# A nanobody against a plant KH domain-containing protein

The starting design was a 120-residue nanobody (VHH) directed at a KH domain-containing protein from Pentapetalae, annotated as ATP-dependent RNA helicase PRP5/DDX46/KHDC4. Every structure and outcome described here was predicted by computation, and none was measured.

Target sequence: MNGGYGVEELEINDFPQNARWRLTRKETLAPISEWTGAAISTRGQYFAPGRIPGPGERKLYLFIEGPNEQSAKKAKSELKRVLEDIMKQTLQSASHPGKNNFIETRLPSENGHEVA

Starting nanobody: QVQLQESGGGLVQPGGSLRLSCAASGSISSLSYLGWYRQDPGKGRELVALIASSGFTIYAGSVKGRFTISRDNAKNTVYLEMSSLKPEDTAVYYCNAILITTSDGLIHFWGQGTQVTVSS

Predicted structure:
Amino acid sequence: MNGGYGVEELEINDFPQNARWRLTRKETLAPISEWTGAAISTRGQYFAPGRIPGPGERKLYLFIEGPNEQSAKKAKSELKRVLEDIMKQTLQSASHPGKNNFIETRLPSENGHEVA
Amino acid sequence: QVQLQESGGGLVQPGGSLRLSCAASGSISSLSYLGWYRQDPGKGRELVALIASSGFTIYAGSVKGRFTISRDNAKNTVYLEMSSLKPEDTAVYYCNAILITTSDGLIHFWGQGTQVTVSS
């Protein structure tokens, strides 16, 4: 049952740029790929909030291929764990709400990347 | 704009359970996250749990395993099931919606807050 080629996907489009960038770095992906035996590649393209993909287009995601289903599932699980850690770091503090319900917070830059 | 209506807070004994609810309305079609932050007096607001539109969940370490976040997309409502409550969970809990801007900013929308008090 679990001996066949494994494929998993993890959509990352709706995460902050910092998280999307960190999750696509070689330094992040290589250890996971090595440990699990799965290959991980970035597919699709980024769509800002409110934008809808056109025909044939997909929101940004990680494509995960393993020699078996367990390898791919392990990689997806580890990617989710790493993503959760990144998100906790990114979102841990938020601006105190003032009189309005609208507060903008700038995302931190990682490894010299500029937030544009 | 986005409006968030919270309910479910209250007084509960240690070890007890509560369920918080938050209904989102307004210009909500592109919100990236819904969830909860909490705040002690005189301190900053801290993350409790968030759920992305994809269903991905994020929990603070202090609540993981005790709290469960879920969302009902048809009702645009997010829920926080809180169990094994401790006195340190006492705080004002704020429903939070987050939109990611094209300039990589996060825009937070907040509810009015609901008090959760855990005391013997």

Residues are numbered sequentially along each chain, without an antibody numbering scheme, and all mutations were in the binder.

The nanobody lay against a target helix bearing Leu83, Glu84, Met87, Lys88 and Leu91. Its CDR2 residues Leu50, Phe56 and Ile58 packed along this helix, while framework Lys64 formed a salt bridge with target Glu84. Tyr33 of CDR1 reached from target Met87 to the loop at Asp14 to Pro16. CDR3 touched that same loop and ran alongside the target's C-terminal stretch, from Phe102 to Leu107. This design was the first baseline.

## 1. T101R/G105L

In CDR3, Thr101 had no lasting contact, and Gly105 only grazed target Glu104, Thr105 and Arg106. The predicted effect of replacing both was positive, and the mutant became the baseline. Leu105 packed against target Arg106, while Arg101 brushed target Pro49 and Glu104. The added packing may have outweighed a lost salt bridge between binder Asp104 and target Arg20, although neither mutation was tested alone.

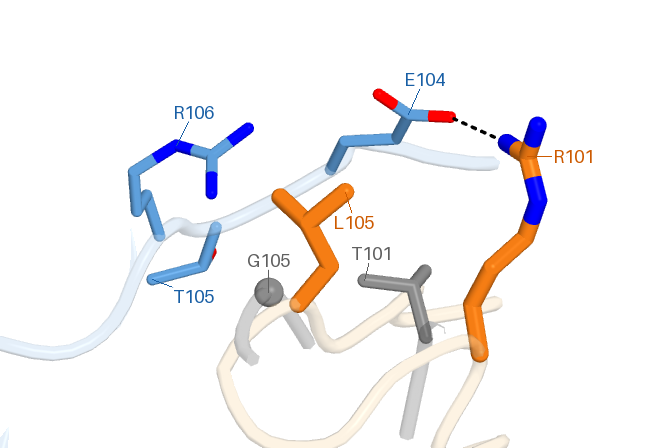
G105L and T101R near target Glu104, Thr105 and Arg106, with old side chains in gray, new ones in orange and target residues in blue. These views use one predicted model apiece and draw its polar contacts as dashes; only those that persist from model to model count as bonds in the text.

## 2. F56M/I107R

Phe56 of CDR2 rested on target Phe15, Leu83 and Glu84, and Ile107 of CDR3 on target Phe102 and Glu104. This pair was predicted to destabilize the complex and was dropped. Arg107 gained a salt bridge with target Glu104, but Met56 no longer reached target Glu84, which also lost its hydrogen bond to the backbone of binder Tyr59. Flexible methionine may have filled the site less well than an aromatic ring.

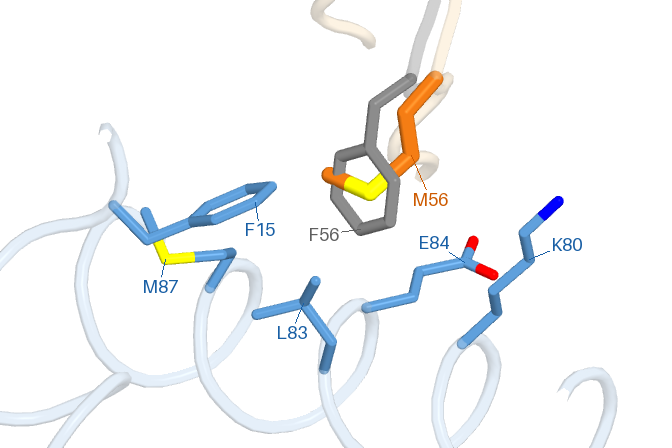
F56M among target Phe15, Lys80, Leu83, Glu84 and Met87.

## 3. Y33R/I98V

Tyr33 packed on target Met87, and Ile98 of CDR3 on target Leu91. The predicted effect was strongly negative, so the baseline stood. No reliable pose emerged from which to read contacts. A charge beside methionine and a shorter side chain beside leucine could each have disrupted the nonpolar packing.

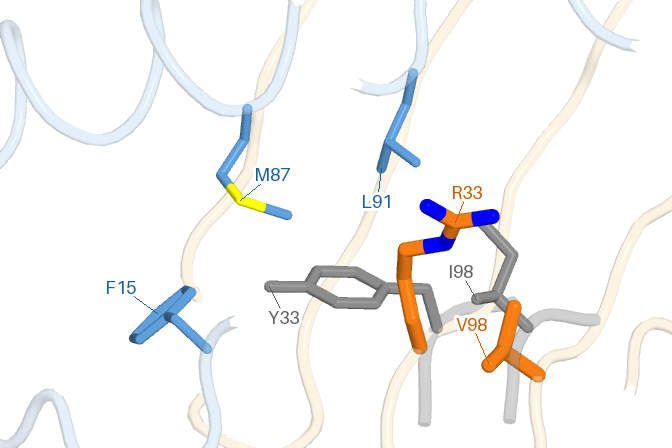
Y33R and I98V, laid onto the earlier pose, near target Phe15, Met87 and Leu91.

## 4. S30N/I58Y

Ser30 of CDR1 made no steady contact, whereas Ile58 lay against target Met87 and Lys88. The mutant was predicted to destabilize the complex severely and was discarded. Asn30 remained unengaged. Tyr58 packed on target Glu84 instead, and framework contacts with target Lys88, Ser93 and Ala94 disappeared, suggesting that the ring was too bulky to sit against the helix as isoleucine had.

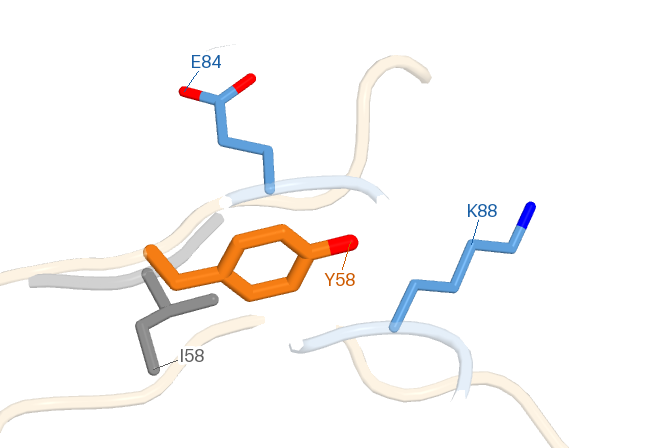
I58Y near target Glu84 and Lys88, with the old binder laid onto the new pose.

## 5. I100N/R101Q

In CDR3, Ile100 packed on target Pro16, and Arg101 lightly touched target Pro49 and Glu104. The predicted effect was neutral, and the baseline was kept. Both new amides made only glancing contacts, but binder Ser103 gained a hydrogen bond to target Gln17 and binder Phe56 reached target Lys80, perhaps offsetting the lost packing.

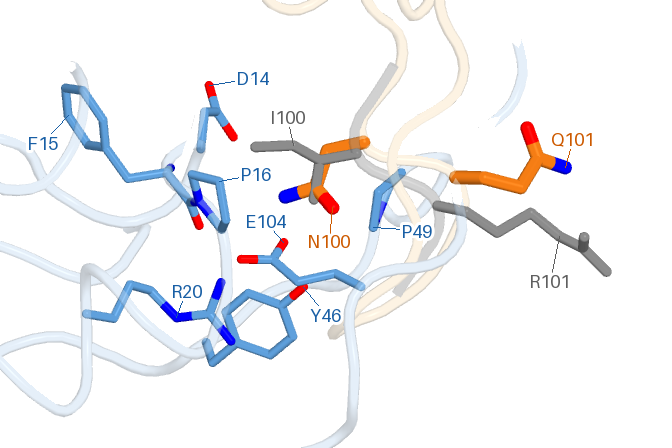
I100N and R101Q near target Asp14, Phe15, Pro16, Arg20, Tyr46, Pro49 and Glu104.

## 6. L31V/R101S

Leu31 of CDR1 had no regular partner, while Arg101 skimmed target Pro49 and Glu104. Here the predicted effect was negative, and the mutant was set aside. Neither new residue held a contact. Binder Ser103 lost a backbone hydrogen bond with target Gln17, and binder Asp104 a salt bridge with target Arg106, so the cost may have come from a rearranged CDR3.

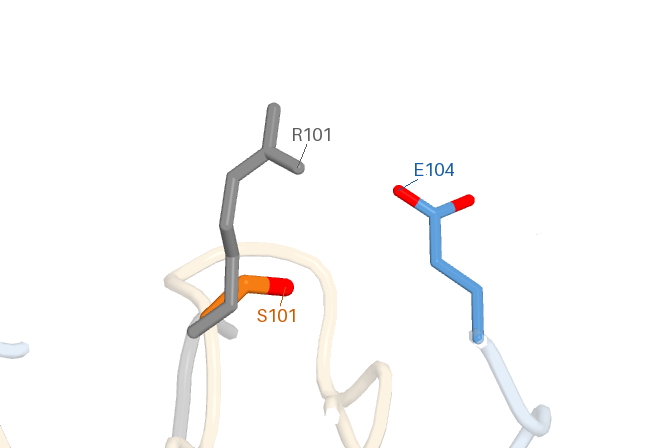
R101S near target Glu104.

## 7. S32N/L105G

Ser32 of CDR1 made no persistent contact, and Leu105 packed on target Arg106. Changing both was predicted to destabilize the complex, and neither change was kept. Asn32 just reached target Asp14, while Gly105 only grazed target Thr105. The same CDR3 links to target Gln17 and Arg106 were lost as in mutant 6, possibly because glycine left the loop more mobile.

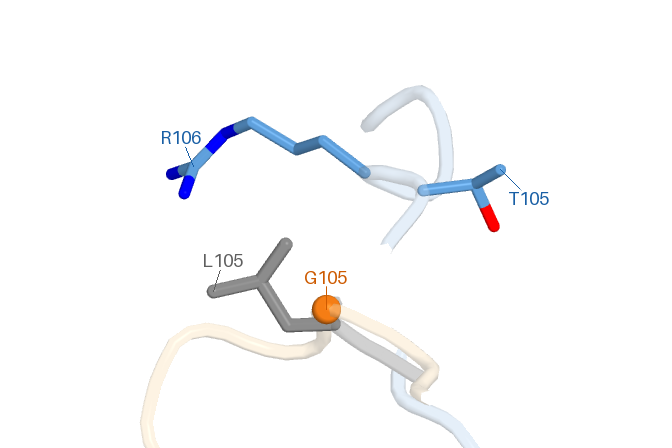
L105G beside target Thr105 and Arg106.

## 8. S30N/I58V

Ser30, which lacked a partner, was again changed along with Ile58, which contacted target Met87 and Lys88. Predicted stability was essentially unchanged, as was the baseline. Val58 retained both contacts and also packed on target Glu84. Because mutant 4 shared S30N, the comparison pointed to tyrosine as the cause of that earlier loss. A compact, branched side chain seemed to suit position 58.

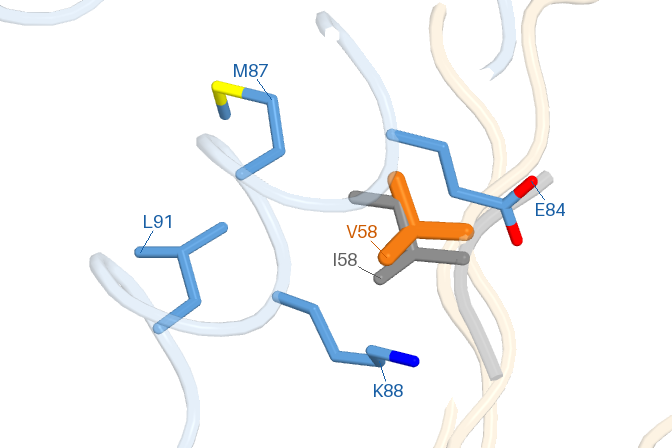
I58V among target Glu84, Met87, Lys88 and Leu91.

## 9. Y33F

This mutation removed the hydroxyl from Tyr33, which packed on target Met87. It was predicted to stabilize the complex and was carried forward. Phe33 packed on both Phe15 and Met87 of the target. Burying a hydroxyl is costly unless it finds a good partner, so the plain ring probably suited these nonpolar neighbors better.

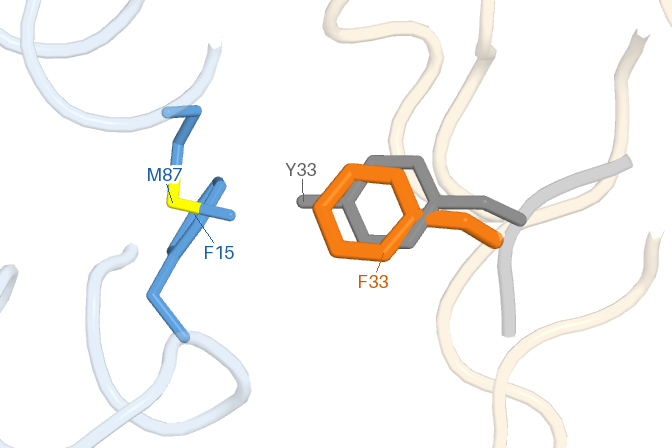
Y33F beside target Phe15 and Met87.

## 10. S32T/D104S

Ser32 now brushed target Asp14. Asp104 of CDR3 formed a salt bridge with target Arg106 and a backbone hydrogen bond with target Leu107. The predicted effect was negligible, so the baseline remained. Thr32 behaved like serine, and Ser104 kept the backbone bond without the salt bridge, suggesting that this charge pair was dispensable.

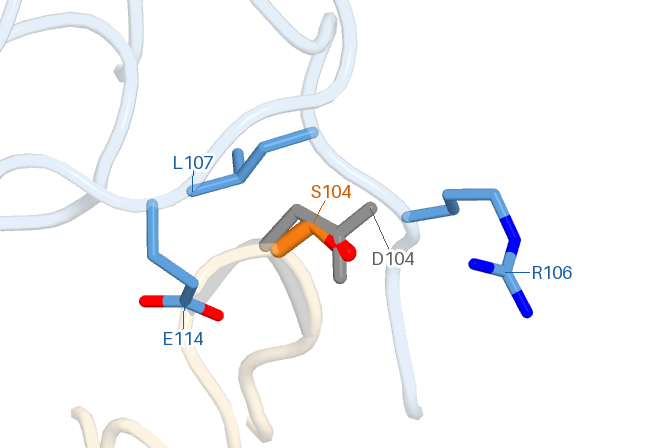
D104S near target Arg106, Leu107 and Glu114.

## 11. I58D/R101Y

Ile58 packed on target Glu84, Met87 and Lys88, and Arg101 now formed a salt bridge with target Glu104. A large destabilization of the complex was predicted, and the mutant was rejected. It had no dependable pose. Aspartate would bring a negative charge into a packed site beside target Glu84, and tyrosine could not keep the salt bridge. Either could have contributed.

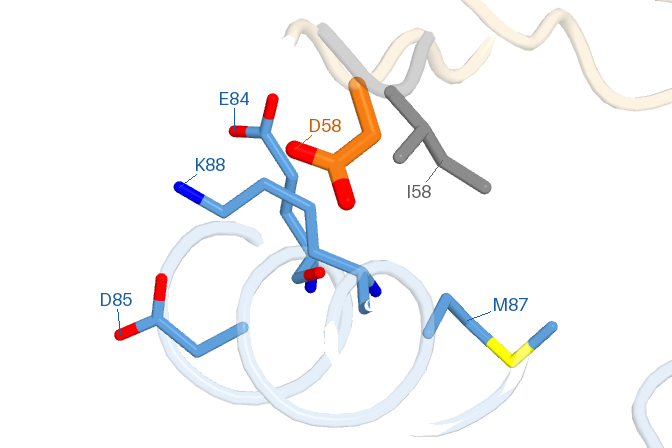
I58D, laid onto the earlier pose, near target Glu84, Asp85, Met87 and Lys88.

## 12. S32N/L105E

Ser32 lightly touched target Asp14, while Leu105 packed on target Glu104 and Arg106. Together the mutations had a positive predicted effect and gave a new baseline. The pose shifted, and Asn32 hydrogen-bonded to the backbone of target Asp14, whereas Glu105 hardly touched target Asn101.

Binder Ser30, Ser53 and Ser54 gained contacts with target Pro49, Asp14 and Glu11, respectively, while framework Tyr37 let go of target Leu91 and Ala94. The benefit probably lay in this new seating. S32N had also appeared in mutant 7, so its value may have depended on position 105 or on Phe33.

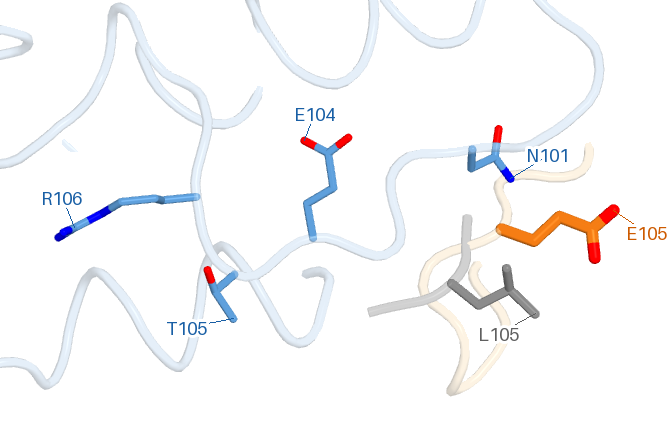
L105E near target Asn101, Glu104, Thr105 and Arg106.

## 13. S103T

Ser103 of CDR3 had no steady contact in the new baseline. Threonine was predicted neither to stabilize nor to destabilize the complex and was not adopted. Although the pose moved, Thr103 also found no partner, which likely explained the indifference.

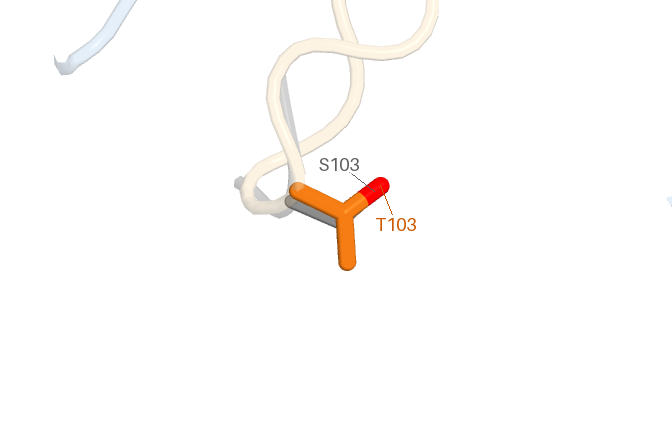
S103T, with the old binder laid onto the new pose and no target residue close enough to be drawn.

## 14. S54A

Ser54 of CDR2 packed against Glu11 on a target strand. Removing its hydroxyl had a negative predicted effect, and serine stayed. In a shifted pose, Ala54 scarcely touched target Glu11, and binder Phe56 lost target Leu10. In this background, alanine appeared to loosen the fit of CDR2 against the strand.

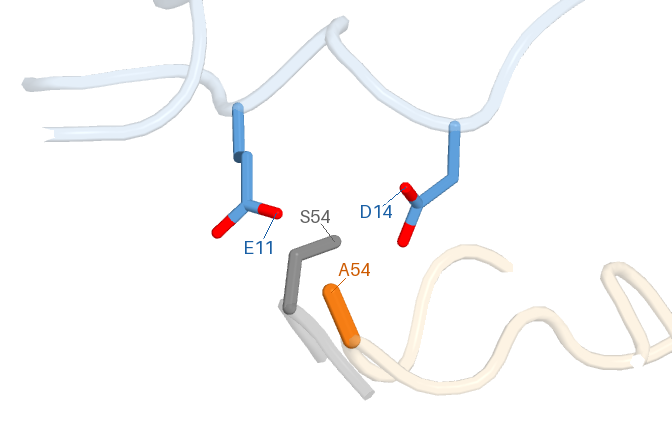
S54A near target Glu11 and Asp14.

## 15. S30I/S53R/T102P

Ser30 packed on target Pro49, Ser53 of CDR2 hydrogen-bonded to target Asp14, and Thr102 of CDR3 grazed target Gln17, Tyr46 and Ala48. The triple mutant was predicted to stabilize the complex and became the baseline.

The pose moved again. Ile30 packed on target Pro49, Arg53 only brushed target Asp14 and Lys59, and Pro102 skimmed target Gln17. Isoleucine offers more nonpolar surface and proline can stiffen a loop, but the contacts did not clearly explain the gain.

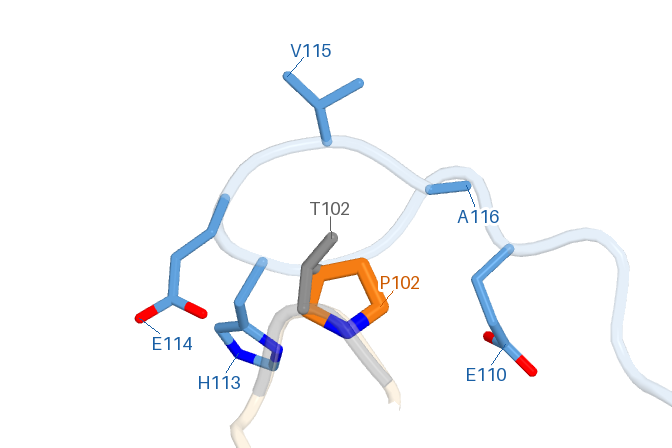
T102P near target Glu110, His113, Glu114, Val115 and Ala116, with the old binder laid onto the new pose.

## 16. I30L/T57R

Ile30 rested on target Pro49, and Thr57 of CDR2 made slight contact with target Glu84. Little change in stability was predicted, and the baseline held. Despite a shift in pose, Leu30 kept the proline contact, as might be expected of a similar nonpolar side chain. Arg57 only grazed target Glu84 and formed no salt bridge.

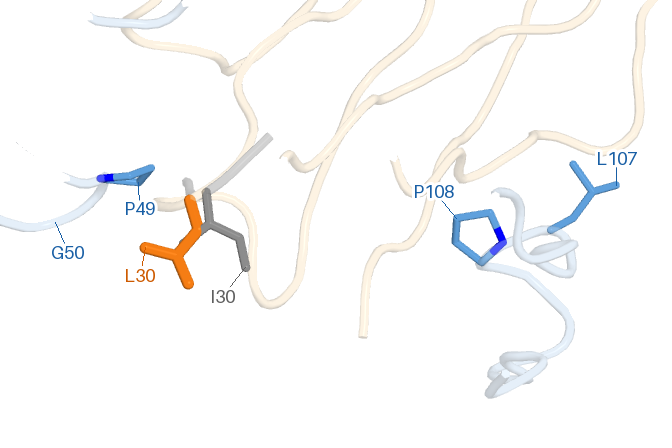
I30L near target Pro49, Gly50, Leu107 and Pro108.

## 17. Y59I/I107V

Tyr59 of CDR2 hydrogen-bonded through its backbone to target Glu84 and Lys88, while Ile107 no longer had a steady partner. The predicted effect was again neutral, and neither mutation was retained. The pose shifted, yet Ile59 preserved the hydrogen bonds and Val107 stayed free. A backbone interaction can survive a change of side chain, which probably accounted for the tolerance.

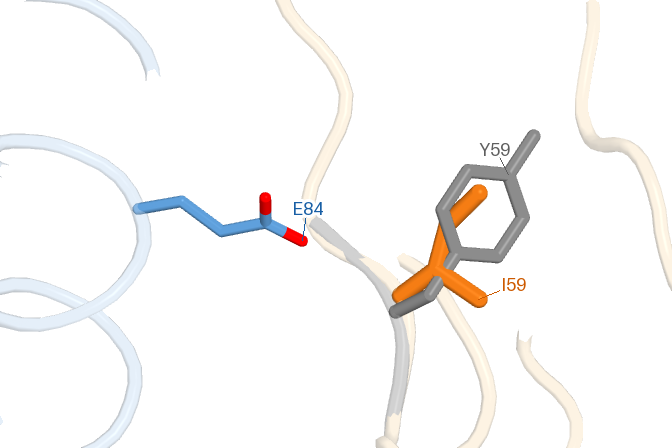
Y59I beside target Glu84, with the old binder laid onto the new pose.

## 18. S54A/L99S

Ser54 packed on target Glu11, and Leu99 of CDR3 had no lasting contact. This combination left predicted stability about the same and was not taken up. Ser99 remained unengaged. With the pose shifted, Ala54 kept its packing on target Glu11 and made a backbone hydrogen bond to target Asp14. The contrast with mutant 14 suggested that the cost of alanine depended on the surrounding sequence.

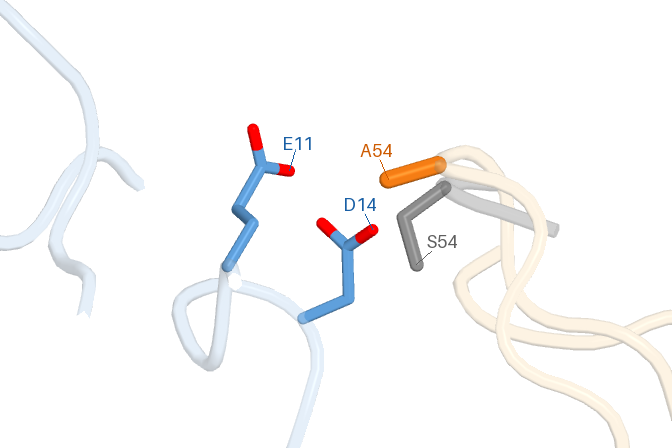
S54A beside target Glu11 and Asp14.

## The final design and what the target favors

The best design was mutant 15, which differed from the start by S30I/S32N/Y33F/S53R/T101R/T102P/G105E. Its interface was modelled with confidence, and it was predicted to form a far more stable complex than the starting nanobody.

Final nanobody: QVQLQESGGGLVQPGGSLRLSCAASGSISILNFLGWYRQDPGKGRELVALIARSGFTIYAGSVKGRFTISRDNAKNTVYLEMSSLKPEDTAVYYCNAILIRPSDELIHFWGQGTQVTVSS

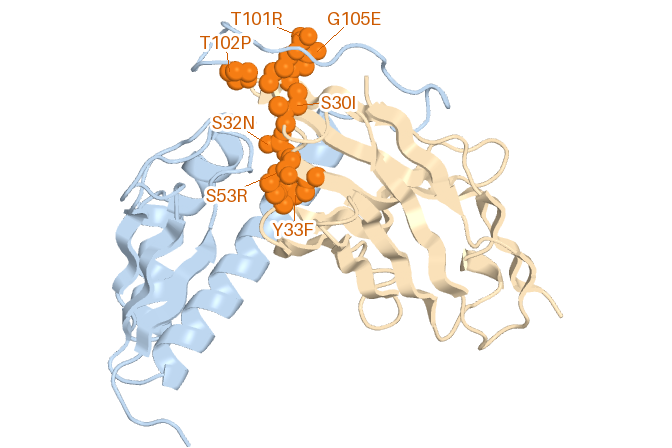
The final complex, with the target in pale blue, the binder in pale orange and side chains that differ from the start as orange spheres.

The predictions favored nonpolar packing against target Phe15 and the helix from Lys80 to Leu91. In the binder, this meant phenylalanine at 33, an aromatic ring at 56 and compact isoleucine or valine at 58, with Leu50 covering target Leu91. Isoleucine or leucine at 30 suited target Pro49.

Polar contacts bordered this core in the favored model. Binder Asn32 bonded to the backbone of target Asp14, and binder Asp104 to that of target Gln17 and Asn18. Target Glu84 paired with binder Lys64 and with the backbone at binder position 59. Serine was the safer choice at 54, while positions 57, 59, 103 and 107 tolerated substitution in the later poses.

The predictions disfavored a bulky ring at 58 and, less certainly because other mutations came with them, arginine at 33, aspartate at 58, methionine at 56 and glycine at 105. Overall, they favored a close fit on the nonpolar core more consistently than salt bridges at its edge.